# A minibinder for a YbaK-domain protein

The target was a YbaK/aminoacyl-tRNA synthetase-associated domain-containing protein from Hyphomicrobiales, or possibly one domain of it: MIFTSNELLAFLKDHGILAKTYEHPPVHTVEESRELRGDIPGVHTKNLFLRDAKRNFYLVVTGESTKINLKSLGPKIGANGKLSFAAPDALNDVLGIQPGSVSLLAAINDADKRATVVIDEALLAENPINCHPLTNTRTTSLSKDDILAFLTATGHALHYFSSSSDGGPET

The starting design was a helical minibinder of 64 residues: MKITILELGEIVEKYDAEAAGFLFSLASGGSKIEELTEELLEEANEDQQEVVRRVLKEWKEENQ

Folding the sequences together gives this model.
């Protein structure tokens, strides 16, 4: 089942996630994010949809300004070989979304739990955490507890990594 | 003449769908290619970076 943005927001409400959602024009760059969403409190997210050499899929969520090195990330998240960005067909097949709409909240469309959700610990230390609810013209502000409740409701296990750590993957 | 990251991704997709996936992950729609910095490009793996650079160079040569 593929959710619309409004259906996702209703899903959040139905699961007791009382998150505030803001409307805004589409945001194209980090600089525009500061100008168009600068009054929204919290940290905005960056979402990477990746696959490893064995075609395992990962939805990796970090802060908008965090630089990600795929070579160092792979071992941290337990990837099987080299990480690559996934093709648009895989994105649509697994997360039910079009290019430009990748978000933690797209996990709602992954009924078979084909993607491993991995979140940067540094992001989860922030409050609130801002995600696009299946459209780039809205921003939904979530707490860590809201994110945990959401992933519990979708049936996804949450995995962690640290963007500043040399250690192995954490769960 | 300018091209958005999304438009570049559509061109790249004809050659390498996964390299296009990288560009689409950067785009919220409408981003100008002039803002595809080396820092942003380095977030892709090396094979994907090479494809993106090659396609962008060819586009610029054809659209002078």
């Amino acid at each position: 089942m593929i959710f619309t943005s409004n259906e996702l927001l209703a899903f959040l409400k139905d699961h007791g996630i009382l998150a505030k959602t803001y409307e805004h024009p589409p945001v194209h760059t980090v600089e525009e994010s500061r100008e168009l969403r600068g009054d929204i409190p919290g940290v905005h997210t960056k979402n990477l949809f990746l696959r490893d050499a064995k075609r395992n899929f990962y939805l990796v969520v970090t802060g908008e300004s965090t630089k990600i090195n795929l070579k160092s990330l792979g071992p941290k998240i337990g990837a099987n070989g080299k990480l690559s960005f996934a093709a648009p067909d895989a994105l649509n097949d697994v997360l039910g979304i079009q290019p430009g709409s990748v978000s933690l909240l797209a996990a709602i469309n992954d009924a078979d739990k084909r993607a491993t959700v991995v979140i940067d610990e540094a992001l989860l230390a922030e409050n609130p955490i801002n995600c696009h609810p299946l459209t780039n013209t809205r921003t939904t502000s979530l707490s860590k507890d809201d994110i945990l409740a959401f992933l519990t409701a979708t049936g996804h296990a949450l995995h962690y990594f640290s963007s500043s750590s040399d250690g192995g993957p954490e769960t | 003449m300018k091209i958005t990251i999304l438009e570049l991704g559509e061109i790249v997709e004809k050659y390498d769908a996964e390299a296009a996936g990288f560009l689409f992950s950067l785009a919220s729609g409408g981003s100008k290619i002039e803002e595809l910095t080396e820092e942003l490009l380095e977030e892709a793996n090396e094979d994907q970076q090479e494809v993106v650079r090659r396609v962008l160079k060819e586009w610029k040569e054809e659209n002078q």

The site combined charged and nonpolar surfaces. The target's Lys82 to Pro88 stretch offered backbone groups, the ring of Phe85 and a small nonpolar patch at Ala87 and Pro88. Elsewhere in the site lay the basic residues Lys46, Arg51, Arg55 and Lys67, and loops containing His28 and Pro99. The binder met these mainly through its second and third helices and the start of its fourth.

All structures and binding changes described here were predicted by a computational model, and none was observed in an experiment. In each round, the binder's running best was mutated and the variant compared with it.

## The central helices and the turn at Ala44

Round 1 made the mutation Glu43Asn in the third helix, where the glutamate formed a salt bridge with the target's Lys46. Predicted affinity was much lower, and the model could not place the variant reliably. Asparagine is shorter and uncharged, so the loss of an acid within reach of Lys46 was the likely cause. The starting design remained the running best.

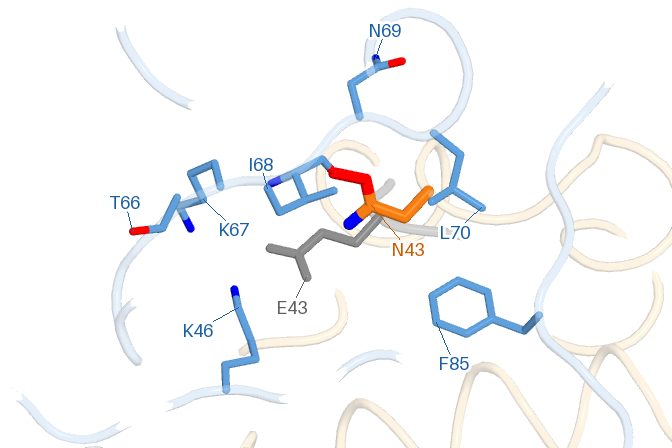
Glu43Asn near the target's Lys46, Lys67 and Phe85, with the old side chain in gray, the new one in orange and target residues in blue. Only one of the repeated predictions is pictured each time, with dashes for its possible hydrogen bonds; the text goes by what most predictions agree on, which may be fewer bonds.

Round 2 combined Ala17Met and Phe22Leu in the second helix. Ala17 only grazed the target's Ala87 and Pro88, while Phe22 packed against its Phe85. By the model, the variant was far less likely to bind, and it was dropped. No dependable binding geometry emerged. Methionine may have crowded the edge of the site, or leucine may have been a poor substitute for an aromatic ring, but the two effects could not be separated.

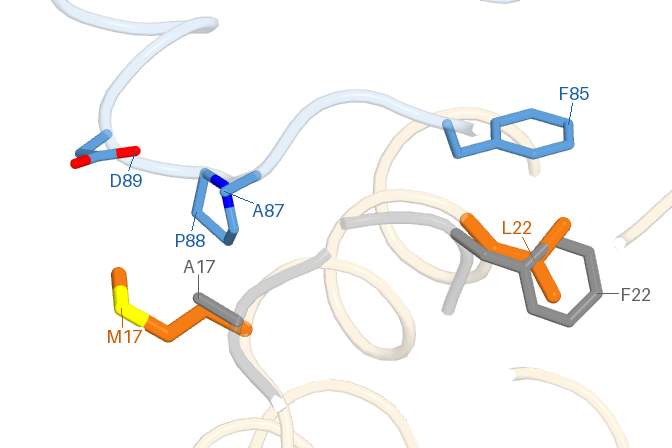
Ala17Met and Phe22Leu beside the target's Phe85, Ala87 and Pro88.

In round 3, Ala44Phe enlarged a residue in the turn after the third helix, which lightly touched the target's Leu70 and Phe85. The mutation was expected to reduce affinity sharply and was not kept. The model gave no convincing complex. Although both target neighbors were hydrophobic, there was probably too little room for a ring.

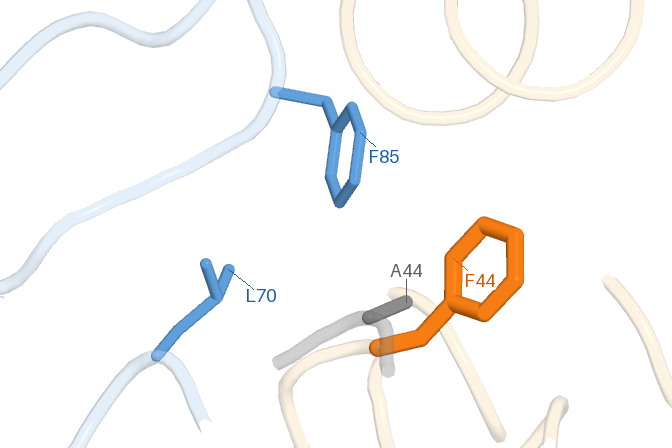
Ala44Phe, overlaid on the earlier design's pose, with the target's Leu70 and Phe85.

Round 4 tested Glu39Asn in the third helix, where the glutamate lay against the target's Lys67 and formed a salt bridge with it. The variant scored about level with the running best and did not replace it. Asn39 still packed on Lys67 and now hydrogen-bonded to it. Elsewhere, the binder's Asp47 lost its salt bridge to the target's Lys82, while new hydrogen bonds reached the target's Ser84 and His132. A negative charge at position 39 appeared dispensable.

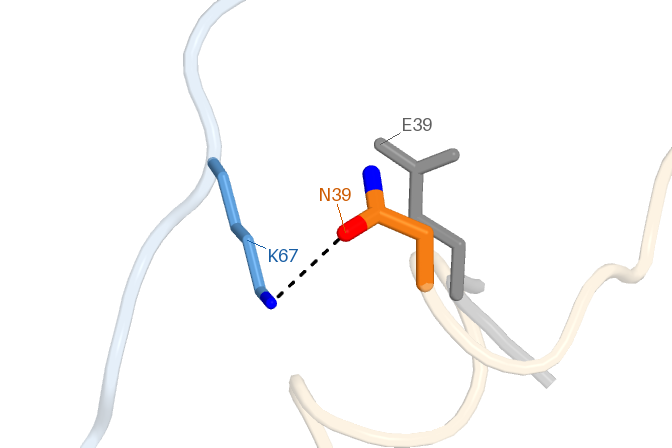
Glu39Asn next to the target's Lys67.

Round 5 shortened a side chain in the second helix with Glu18Asp. The glutamate formed salt bridges with the target's Arg51 and Arg55 and rested on its Ala87. Despite the conserved charge, the mutation was expected to hurt binding badly, and it was discarded. Asp18 still paired with Arg51 but no longer reached Arg55 or Ala87, and the binder's Asn45 lost its hydrogen bond to the target's Ser84. Glutamate's extra methylene probably let it pack and pair charges at the same time.

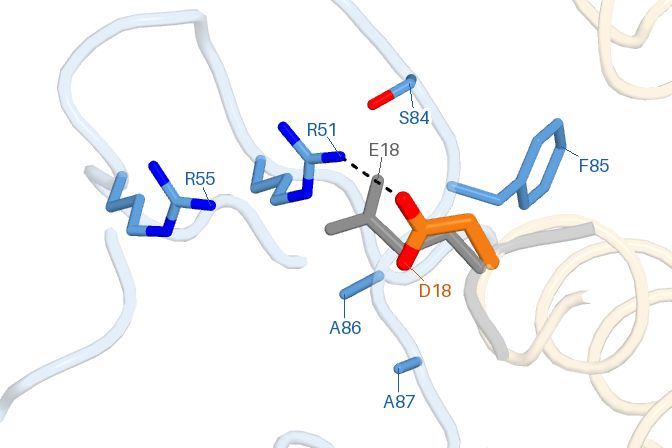
Glu18Asp among the target's Arg51, Arg55 and Ala87.

Round 6 paired Glu39Thr with Asn45Thr. Glu39 was a salt-bridge partner of the target's Lys67. Asn45, just before the fourth helix, packed on the target's Lys82 and hydrogen-bonded to Ser84 and the backbone of Leu83. Predicted affinity was essentially unchanged, so the running best stood. Thr39 merely packed on Lys67, and Thr45 on Ser84. The binder's Phe24 gained a backbone hydrogen bond with the target's Gly100, and its Gln48 traded a bond to the Phe85 backbone for one to Ser84. Such adjustments may have offset the lost polar contacts.

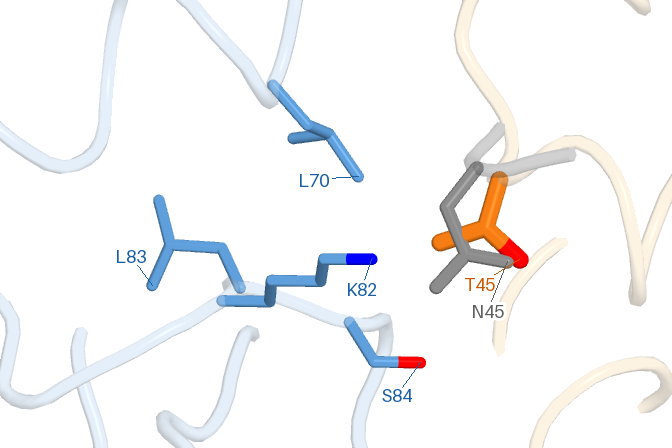
Asn45Thr with the target's Lys82, Leu83 and Ser84.

Round 7 introduced Ala44Tyr at the alanine that brushed the target's Leu70 and Phe85. The variant scored far below the running best and was set aside. As with phenylalanine, its placement on the target was uncertain. A hydroxyl group did not rescue the ring, which again suggested a lack of space.

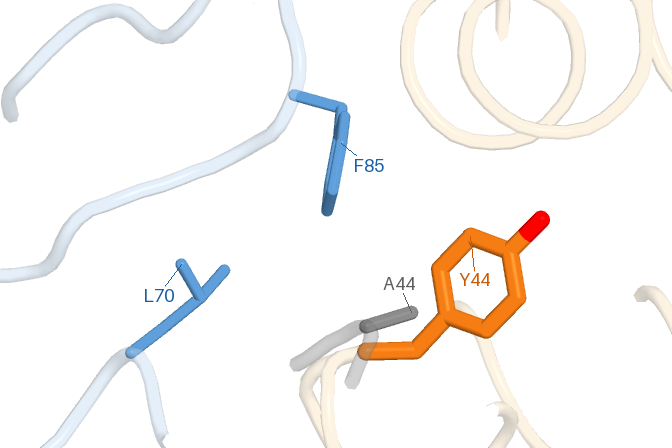
Ala44Tyr, superposed on the earlier design's pose, near the target's Leu70 and Phe85.

In round 8, Ala17Leu altered the residue on the fringe of the target's Ala87 and Pro88. It was expected neither to help nor to hurt appreciably, and was not adopted. Leu17 made equally marginal contact, and the binder shifted. Its Leu6 and Ser28 now packed on the target's Pro99 and Val102, respectively, while its salt bridges to Arg55 and Lys82 disappeared. Position 17 could apparently accept more bulk without profiting from it.

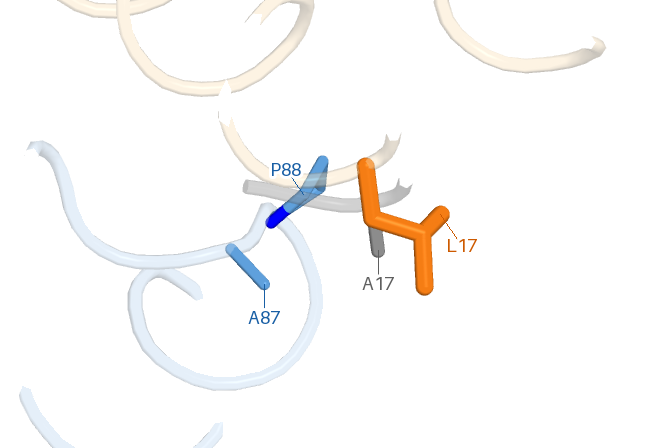
Ala17Leu beside the target's Ala87 and Pro88.

Round 9 reversed a charge with Glu43Lys, replacing the salt-bridge partner of the target's Lys46. The variant was much less likely to bind, by the model, and was rejected. No trustworthy complex was predicted. A lysine would be expected to repel Lys46, but neutral asparagine had also fared badly, so the missing acid was the simplest common explanation.

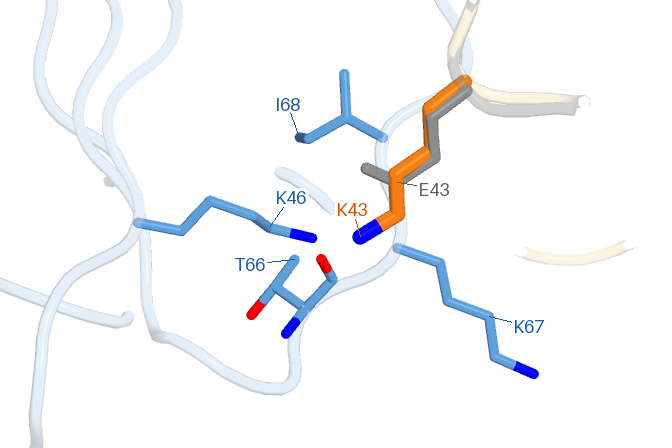
Glu43Lys, laid onto the earlier design's pose, with the target's Lys46 and Lys67.

Round 10 joined Ala17Ser to Phe22Leu, changing the light contact with the target's Ala87 and Pro88 and the packing against its Phe85. Predicted affinity was lower, and neither mutation was kept. Ser17 remained peripheral and Leu22 still packed on Phe85, so the local contacts offered little explanation. Both variants carrying Phe22Leu had now lost ground, which hinted that the aromatic ring mattered, although that mutation was never tested alone.

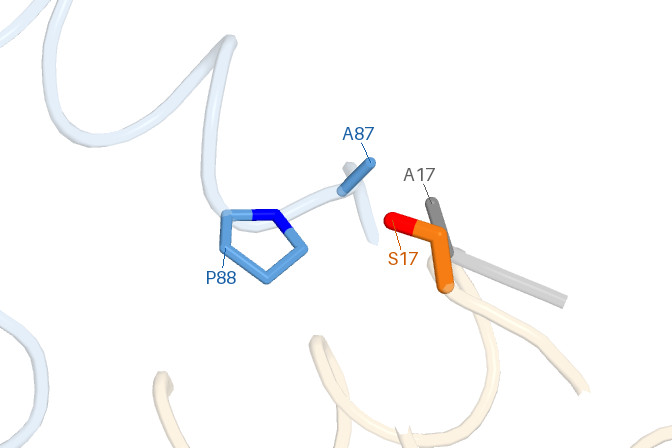
Ala17Ser at the target's Ala87 and Pro88.

Round 11 applied Glu18Leu to the acid that engaged the target's Arg51, Arg55 and Ala87. A large reduction in affinity was expected, and the starting design stayed the running best. The model could not settle on a bound arrangement. Leucine could offer nonpolar packing but no charge, whereas aspartate had offered charge with less reach. The position seemed to need both length and acidity.

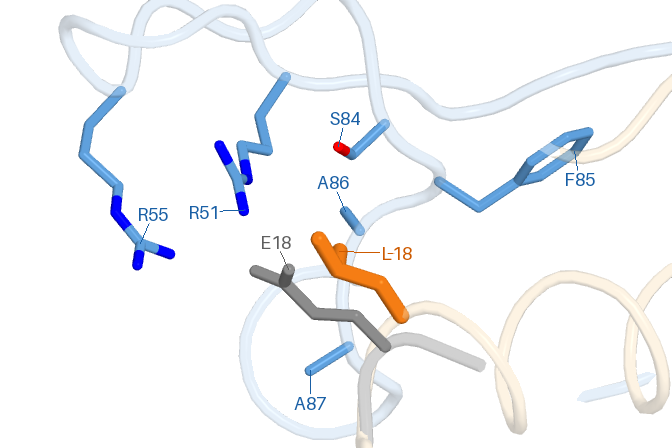
Glu18Leu, overlaid on the earlier design's pose, near the target's Arg51, Arg55 and Ala87.

## The region from Gly29 to Glu39

Round 12 combined Gly9Ala in the first helix with Ser31Ile in the loop after the second. Gly9 had no consistent target contact, and Ser31 hydrogen-bonded to the backbone of the target's His28. The pair was expected to enhance affinity, and the variant became the running best. Ala9 stayed clear of the target, and Ile31 only skimmed its Arg34. However, the binder's Glu35 gained a salt bridge with Arg34 and its Ser25 a hydrogen bond to the backbone of the target's Asn47, while the salt bridge to Lys82 was lost. Alanine may have stabilized the helix, or isoleucine may have repositioned the loop, but neither could be credited individually.

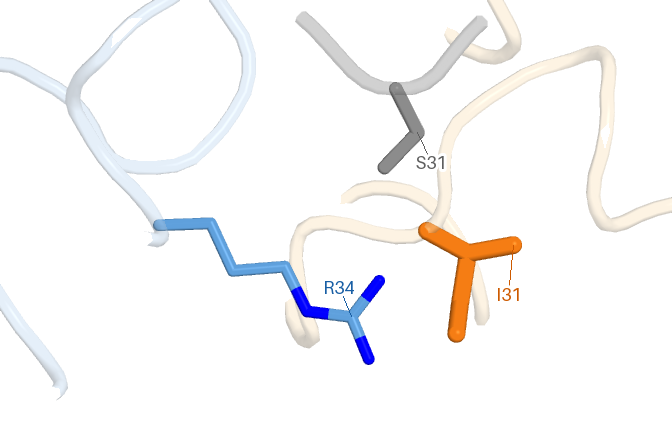
Ser31Ile near the target's Arg34, with the old binder laid onto the new pose.

Round 13 added Gly29Leu at the end of the second helix, where the glycine scarcely touched the target's Arg37 and Glu64. The variant scored above the running best and took its place. Leu29 packed against the target's Lys46 and Glu64, probably filling space that glycine had left empty. Charged residues have nonpolar stems that can support such packing. The predicted gain came even though the binder's Ser25 lost its contacts with Asn47 and Phe85, and its Glu42 a salt bridge to Lys67.

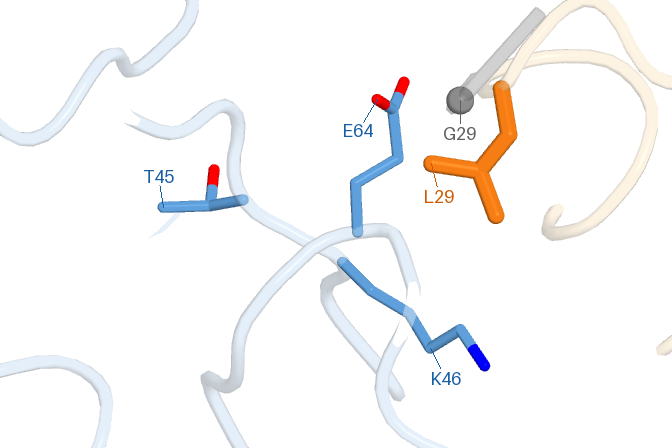
Gly29Leu with the target's Thr45, Lys46 and Glu64.

Round 14 exchanged isomers with Ile31Leu, at the loop residue that skimmed the target's Arg34. The mutation was expected to hurt binding, so isoleucine was retained. Leu31 touched Arg34 just as lightly, and the binder's distant Asn45 lost its hydrogen bond to the backbone of the target's Leu83. The local contacts did not explain the result, though isoleucine's branching close to the backbone may have helped shape the loop.

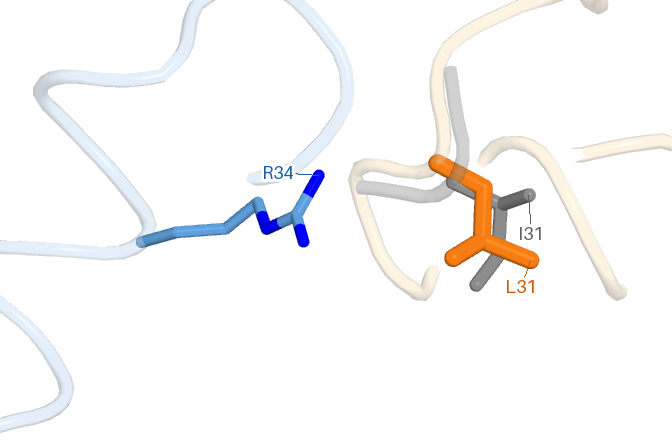
Ile31Leu next to the target's Arg34.

In round 15, Ile33Asp changed a loop residue that had no steady contact with the target. The variant was more likely to bind, by the model, and became the running best. Asp33 packed on the target's His28, and the backbones of the binder's Asp33 and Lys32 both hydrogen-bonded to the His28 backbone. The binder's Gly30 formed a similar bond with the target's Thr29. Its Ser25 regained packing on Phe85, while Glu39 largely withdrew from Lys67. Because the new hydrogen bonds involved the main chain, aspartate probably acted by favoring a loop shape that matched the target's.

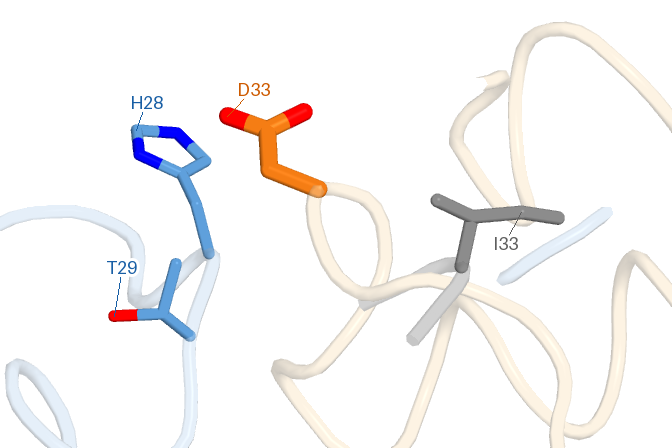
Ile33Asp beside the target's His28 and Thr29, with the old binder superposed on the new pose.

Round 16 tested Glu39Ile, at a glutamate that by then made only glancing contact with the target's Lys67. Predicted affinity was far lower, and the mutation was rejected. The model found no reliable placement, which the loss of so slight a contact could not explain. Asparagine and threonine had been tolerated, so this position may have preferred a polar side chain, although those variants were built on the starting design.

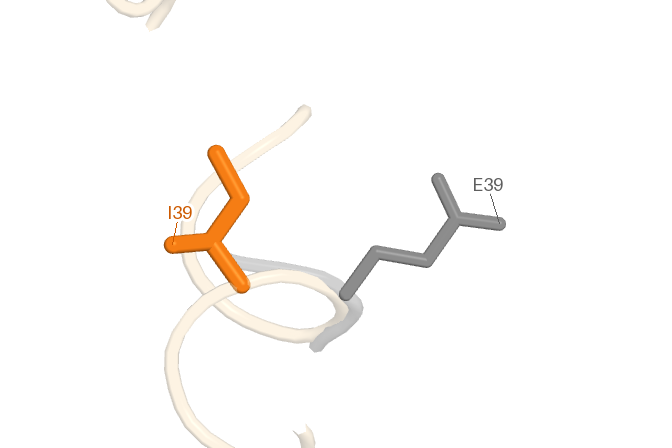
Glu39Ile, laid onto the earlier design's pose, with no target residue close enough to be drawn.

## What the target wants from a binder

The best design overall came from round 15 and carried Gly9Ala, Gly29Leu, Ser31Ile and Ile33Asp. Its predicted affinity was far higher than that of the starting design, and its interface was modelled with confidence. Its sequence was: MKITILELAEIVEKYDAEAAGFLFSLASLGIKDEELTEELLEEANEDQQEVVRRVLKEWKEENQ

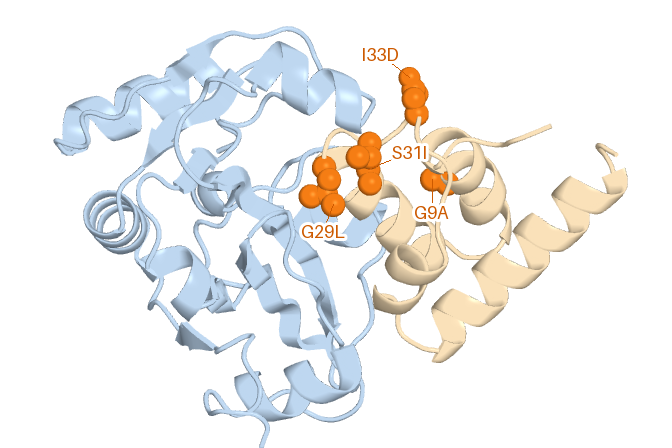
The final complex, with the target in pale blue, the binder in pale orange and the side chains that differ from the start as orange spheres.

The predictions favored glutamate at binder positions 18 and 43, facing the target's Arg51 and Lys46. Nonpolar packing came from the binder's Phe22 on Phe85, Phe24 on Pro88 and Pro99, and Leu29 on Lys46. The binder's Asn45 and Gln48 hydrogen-bonded along the target's Leu83 to Phe85, though threonine at 45 was tolerated in a double mutant. Its Glu42, Glu46 and Asp47 met the target's Lys67, Lys71 and Lys82, but were never mutated.

The predicted gains came mainly from the end of the second helix and the following loop. There the model favored leucine over glycine at 29, isoleucine over leucine at 31, and aspartate at 33, with the loop's backbone paired to the target's His28 and Thr29.

The changes to avoid, by these predictions, were shortening or neutralizing Glu18, removing the acid at 43, placing an aromatic ring at 44, putting isoleucine at 39 and, less certainly, replacing Phe22 with leucine.